# Side-chain replacements in a minibinder against a META domain-containing protein

The target is a META domain-containing protein from Xanthomonadaceae.

Target sequence: MTMPRSAGLLPLLLLVACSGAMAPDPGPTDAAADPLAQVGRWSLQGATDARGQPIAEVLPGGRALHALAFGGGRVAIEHGCNHIGGSYRIESGGWLRVGEMESTLMACEDQALMAADAAVAGLLEGRAQWRIAESYPERLVLEHDDGRSSRWVADRPPH

Starting minibinder sequence: MRTFPFEKQGEIVDFEFDPRTGLLYPPEPAKLIDEILADPELLASFARFIEEIVAELGYGEAILSRKGVRLVPPR

Co-folded model of the target and the binder:
Amino acid sequence: MTMPRSAGLLPLLLLVACSGAMAPDPGPTDAAADPLAQVGRWSLQGATDARGQPIAEVLPGGRALHALAFGGGRVAIEHGCNHIGGSYRIESGGWLRVGEMESTLMACEDQALMAADAAVAGLLEGRAQWRIAESYPERLVLEHDDGRSSRWVADRPPH
Amino acid sequence: MRTFPFEKQGEIVDFEFDPRTGLLYPPEPAKLIDEILADPELLASFARFIEEIVAELGYGEAILSRKGVRLVPPR
Repeated sequence: MTMPRSAGLLPLLLLVACSGAMAPDPGPTDAAADPLAQVGRWSLQGATDARGQPIAEVLPGGRALHALAFGGGRVAIEHGCNHIGGSYRIESGGWLRVGEMESTLMACEDQALMAADAAVAGLLEGRAQWRIAESYPERLVLEHDDGRSSRWVADRPPH
Repeated sequence: MRTFPFEKQGEIVDFEFDPRTGLLYPPEPAKLIDEILADPELLASFARFIEEIVAELGYGEAILSRKGVRLVPPR
């Protein structure tokens, strides 16, 4: 024990208090704080599990077909067999929270794509750290609480 | 309340339809839906099962979530 005799619990409490509780987060009071929606659409590049291995289910036939569209508090997964969507919000500390995903149930003969629909939806549901690299086209990385990661590219015309 | 039998691996799972909410659901919806979503062949057969119910009851579409399937009226 290397703590000084001056209230040893106070140093630990001060460390907790110094974890960033001073600054107000730009949450609901920042109407311009949705950079995911500003890009419009994001094309899937790939995803990795918590061990860094590729998640093959999101690449039906080895190809990433899905895209994300953020806007109006809703995220949609596009270019699959079915229409898939859920609520989302940007939370303080660089977090994205995606609510329970809902999907249409149209019959689709491409079973690998139906499985990919489910895999992408399951990947997105929950909470992730998000970051956007300043490149053209923009690149989005989602790092999920469970250690999975996904990479996306803005759907931009070439320069 | 009507029931609709879904065949899963040789067993029958009865889905109940509540016309007041539009919800079509099995006894343990989150567990069963997770199993269906993990199996591409089962998901395909489930989608056909739901399409037939939508048509029979005169609904427009079906929305899957972990609570079951919500039937949406035609536009």

All structures and binding outcomes below are computed predictions, untested by experiment.

## The second helix and fourth strand

Upon the binder replacements Pro40→Ala and Leu64→Met, the complex is predicted to form more readily, and this variant becomes the baseline. In helix 2, Pro40 rests against target Gln111 and Ala115, which alanine only grazes. In strand 4, methionine preserves the backbone hydrogen bond with target Ser103 and the packing against target Leu105. These contacts do not explain the gain, and neither replacement can be credited alone.

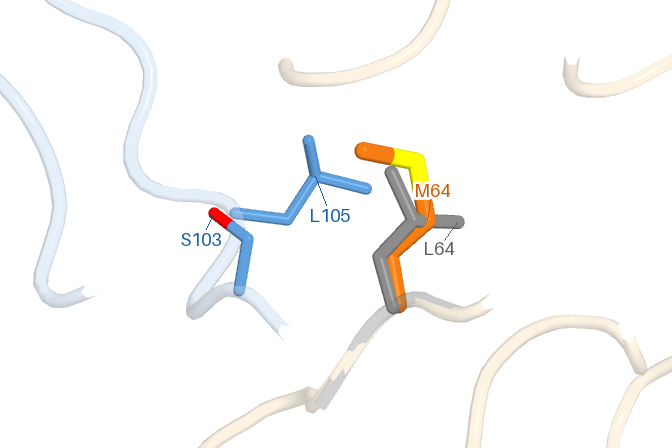
Leu64→Met beside target Ser103 and Leu105, with the old side chain gray, the new one orange and target residues blue. Throughout, dashed lines are the polar contacts of just the one model drawn; the text counts only contacts that most of the models share.

For Glu41→His with Glu61→His, predicted affinity shows no real departure from the baseline, which is retained. His41 turns a marginal contact with target Gln111 into a hydrogen bond, position 61 still only brushes target Thr104, and binder Arg66 settles against target Glu100. Added contacts evidently need not improve a design.

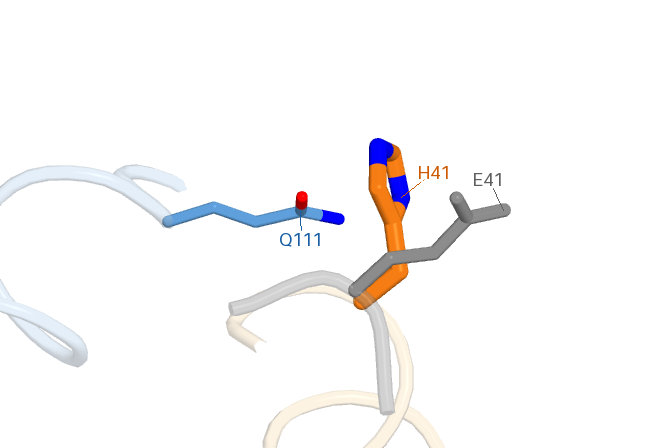
Glu41→His beside target Gln111.

## The fifth strand, its loops and the helix face

Relative to the baseline, Gly68→Tyr gives a better predicted binder and is carried forward. Glycine in strand 5 has no lasting contact with the target, whereas tyrosine hydrogen-bonds to target Glu102, and binder Ser65 gains a hydrogen bond to target Glu100. Supplying donors to this acidic patch plausibly accounts for the gain.

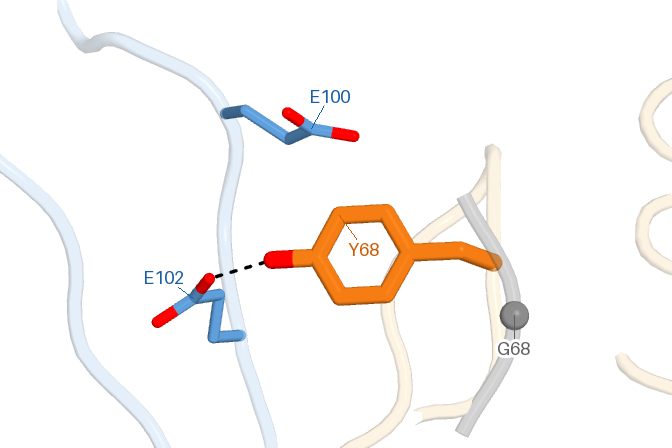
Gly68→Tyr beside target Glu100 and Glu102.

When Glu61→Arg with Lys67→Arg is set against the baseline, the predicted advantage lies with the baseline. In the loop, Arg67 forms a salt bridge with target Glu100 where lysine simply packed, while Arg61 loses a faint contact with target Thr104. The contacts offer no clear reason for the decline.

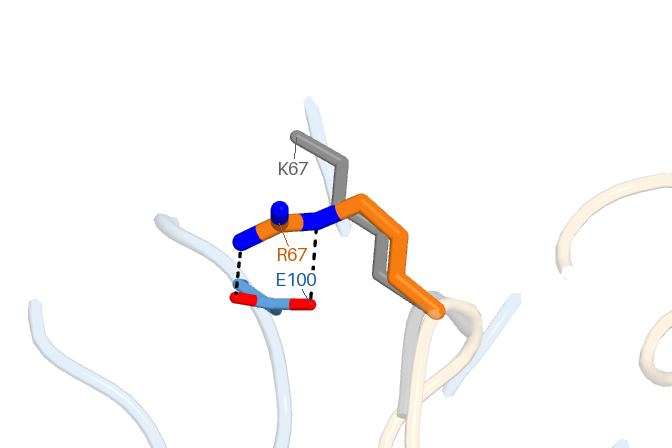
Lys67→Arg beside target Glu100.

With Ala44→Phe and Tyr68→Lys, the modelled complex forms more readily, and both enter the baseline. Ala44 reaches only target Gln111, but the aromatic ring also covers target Ala107, Cys108 and Met114, and binder Arg48 now leans on that alanine. Lys68 exchanges the tyrosine's hydrogen bond for salt bridges with target Glu100 and Glu102. Either nonpolar burial or charge pairing could contribute, and this variant cannot separate them.

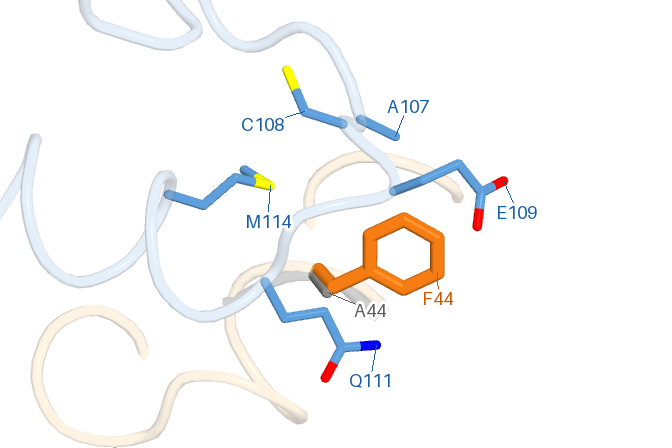
Ala44→Phe among target Ala107, Cys108, Glu109, Gln111 and Met114.

Predicted affinity after Pro74→Lys is essentially unchanged, so proline stays. Neither residue engages the target from this loop. The salt bridge from binder Lys68 to target Glu102 disappears without evident cost.

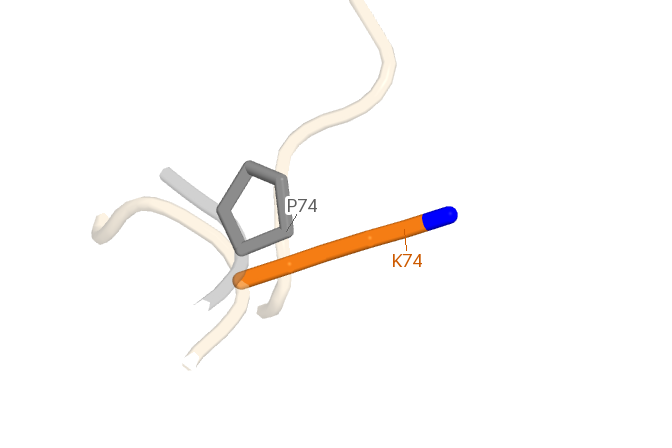
Pro74→Lys, with no target residue near enough to draw.

## Helix packing and the neighboring strands

Compared with the baseline, Ala47→Val with Arg48→Ile makes a poorer predicted binder and is discarded. Ala47 sits against target Leu105 and Ala107, and valine additionally reaches target Met106 and Met114. However, Ile48 scarcely meets target Ala107, where arginine packed, and binder Phe44, Phe46 and Glu51 lose their packing with target Cys108, Leu105 and Ala107, respectively. The β-branched residues may disturb how the helix seats.

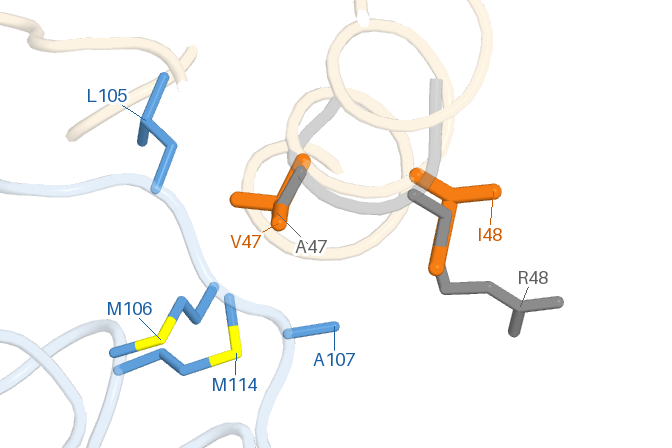
Ala47→Val and Arg48→Ile beside target Leu105, Met106, Ala107 and Met114.

Between Ala40→Ile with Leu43→Ile and the baseline, computed binding favors the baseline. Ile40 extends from target Gln111 to Ala112 and Ala115, while Ile43 keeps target Met114 and adds Ala115. Binder Lys68 loses its bridge to target Glu102, a loss tolerated earlier. Isoleucine's branching may suit this helix poorly despite the wider contact.

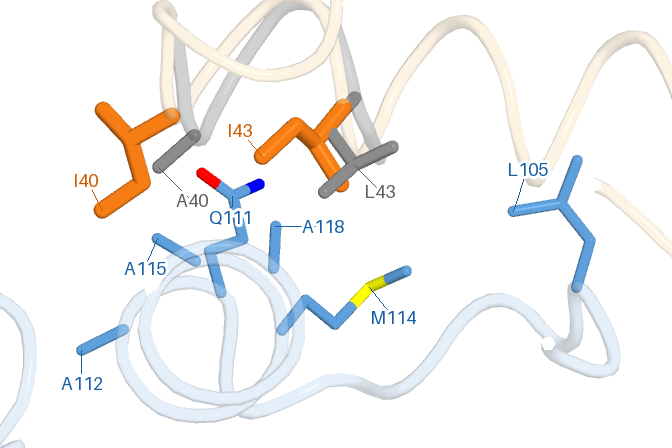
Ala40→Ile and Leu43→Ile near target Gln111, Ala112, Met114 and Ala115.

Upon Lys68→Thr, the complex is expected to form about as readily, and lysine is kept. Threonine gives up the salt bridges to target Glu100 and Glu102 and makes no steady contact instead. Those bridges seem to contribute little, perhaps because water competes for the charges.

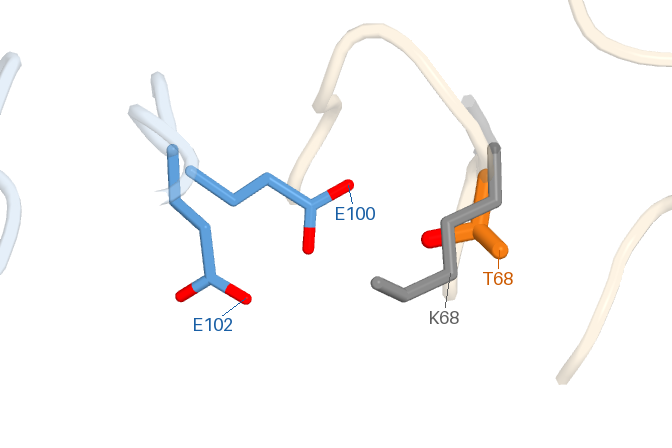
Lys68→Thr beside target Glu100 and Glu102.

For Ala47→Gln with Glu61→Ile, predicted affinity falls far below the baseline. Position 61 remains at the fringe of target Thr104. Glutamine adds packing with target Met106 and Met114 and a hydrogen bond to the Met106 backbone, and binder Ala62 gains a backbone bond with target Leu105. Yet target Ala107 loses its packing with binder Phe44 and Arg48 and its hydrogen bond from binder Glu51, suggesting that the longer side chain crowds its neighbors away.

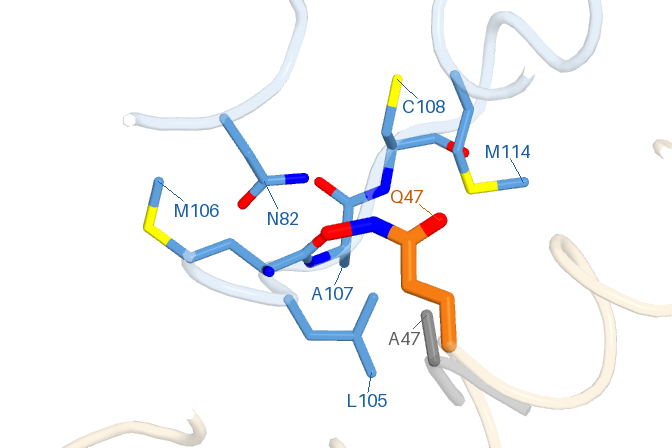
Ala47→Gln near target Leu105, Met106, Ala107 and Met114.

Relative to the baseline, Glu51→Gln with Ala62→Leu yields a far poorer predicted binder. Glu51 packs against target Ala107 and hydrogen-bonds to its backbone, whereas neutral glutamine, a weaker acceptor, only skims that loop. Leu62 presses on target Leu105, which alanine hardly reached, but binder Ile50 loses that leucine and binder Ile63 loses target Thr104. Both the missing bond and the displaced packing may matter.

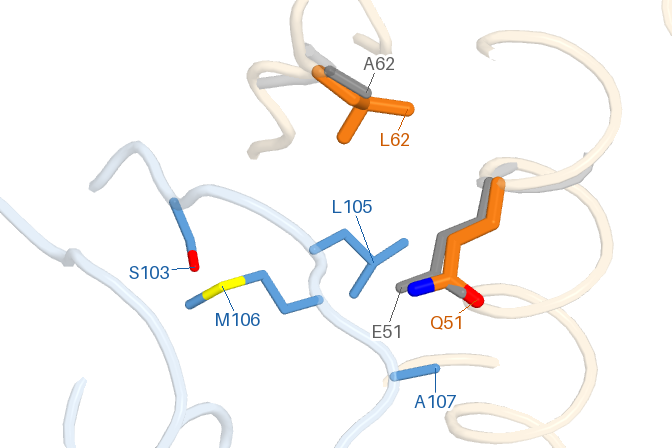
Glu51→Gln and Ala62→Leu near target Ser103, Leu105, Met106 and Ala107, with the old binder laid onto the new pose.

## The periphery and the central contact surface

Glu7→Arg with Gly22→Asp ties with the baseline in predicted binding and is not adopted. These positions, in strands 1 and 3, have no persistent target contact before or after. Binder Lys68 again parts from target Glu102 without apparent consequence.

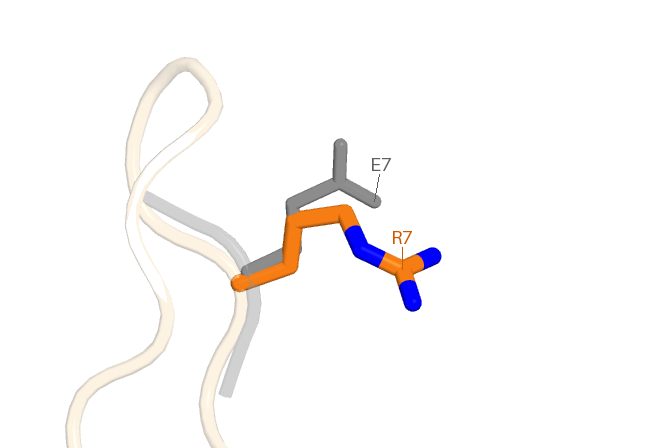
Glu7→Arg, with no target residue near enough to draw.

With Leu43→Phe and Glu51→Val, the complex is predicted to form far less readily. No reliable bound arrangement emerges, so the new contacts are unknown. In the baseline, Leu43 lies against target Met114 and Glu51 bonds to the backbone of target Ala107. Valine cannot supply that bond and phenylalanine may be too bulky, but either explanation is conjecture.

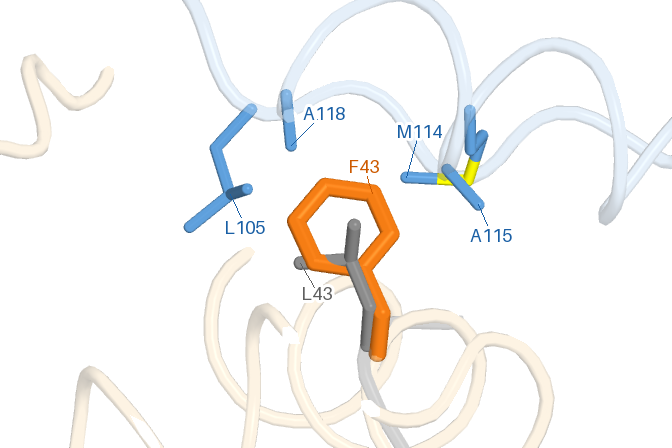
Leu43→Phe near target Leu105, Met114, Ala115 and Ala118, with the variant laid onto the earlier design's pose.

Computed affinity for Phe44→Ile with Met64→Ser declines from the baseline. Ile44 holds target Gln111 and Met114 but no longer spans to Ala107 and Cys108. Ser64 keeps the backbone bond with target Ser103 while giving up packing against target Leu105. Reduced nonpolar coverage is a likely cause, which a new backbone bond between binder Ala62 and target Leu105 does not offset.

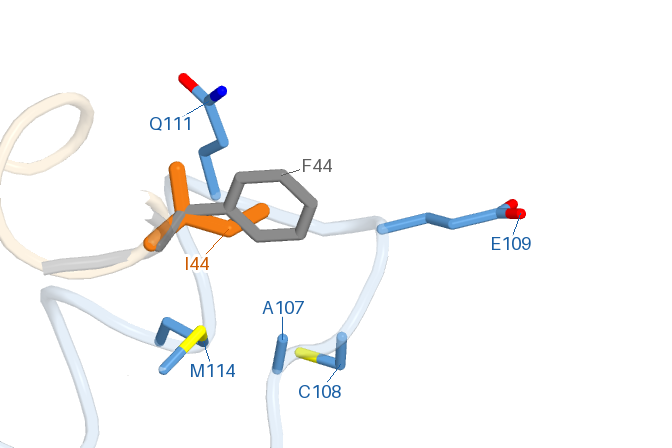
Phe44→Ile among target Ala107, Cys108, Glu109, Gln111 and Met114.

Against the baseline, Lys68→Gly gives a roughly equivalent predicted binder, and lysine remains. The salt bridges vanish and binder Ser65 releases target Glu100, which instead takes a backbone hydrogen bond from binder Arg66. Because restoring the original glycine costs so little, the earlier joint gain appears to rest mainly on Phe44. The benefit once seen with Tyr68 may be particular to tyrosine or to the design lacking Phe44.

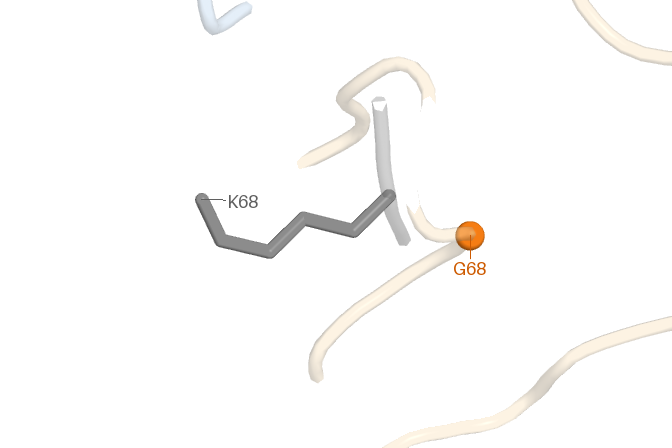
Lys68→Gly, with the old binder laid onto the new pose and no target residue near enough to draw.

When Ala62→Glu with Ile63→Arg is compared with the baseline, the baseline holds a large predicted advantage. Glu62 packs against target Leu105 and bonds to its backbone, where alanine made only glancing contact. Arg63, however, loses isoleucine's packing across target Glu102 and Thr104, the binder shifts, and its Glu51 stops packing against target Ala107. Charged residues here may unsettle the fit of strand 4.

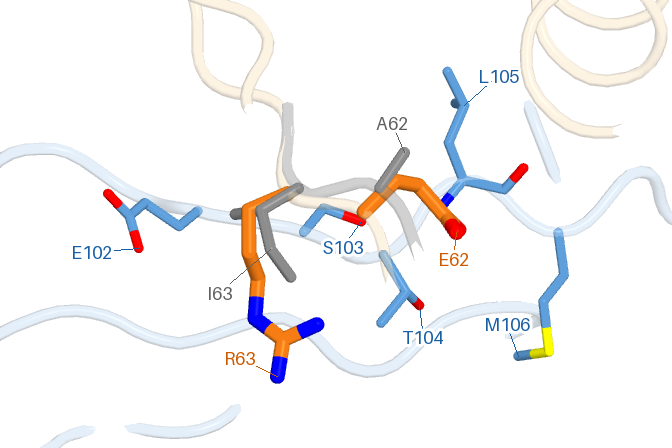
Ala62→Glu and Ile63→Arg along target Glu102, Ser103, Thr104, Leu105 and Met106.

Upon Ala47→Phe, the modelled complex forms far less readily, and alanine is retained. The ring keeps target Leu105 and Ala107 and adds Met114, but binder Phe46 and Glu51 lose their packing with target Leu105 and Ala107, respectively. This lone replacement supports what the valine and glutamine variants suggest: extra bulk at position 47 comes at the expense of neighboring contacts.

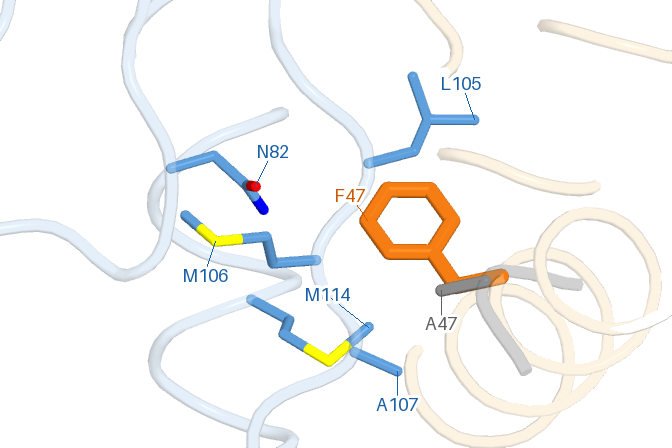
Ala47→Phe near target Asn82, Leu105, Met106, Ala107 and Met114.

## The assembled interface

The best design carries Pro40→Ala, Ala44→Phe, Leu64→Met and Gly68→Lys. It is predicted to bind far better than the starting design, and its interface is modelled with confidence.

Final sequence: MRTFPFEKQGEIVDFEFDPRTGLLYPPEPAKLIDEILADAELLFSFARFIEEIVAELGYGEAIMSRKKVRLVPPR

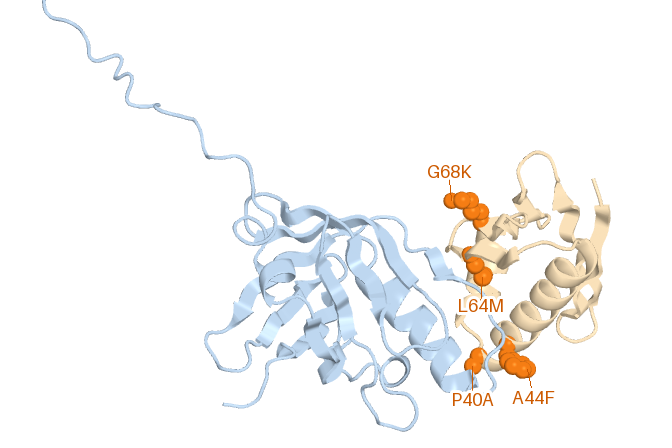
The final complex, with the target pale blue, the binder pale orange and side chains that differ from the start as orange spheres.

The predictions favor a binder whose helix 2 fits closely over target Leu105, Ala107 and Met114. That fit draws on an aromatic ring at position 44, a small alanine at 47, nonpolar residues at 43, 46 and 50, and a glutamate at 51 that reaches the backbone of target Ala107. In strand 4, they favor a small residue at 62, isoleucine at 63 and a long nonpolar side chain at 64, whose backbone pairs with target Ser103. The evidence is most direct for positions 44 and 47, while the rest comes from paired replacements or contacts alone.

With Phe44 present, binder position 68 accepts lysine, threonine or glycine, so salt bridges to target Glu100 and Glu102 appear optional. The predictions disfavor bulk at 47, along with variants that remove Glu51, place charges at 62 and 63, or add β-branched residues to the contact face of the helix. Preserving the existing fit appears to matter more than reaching additional target residues.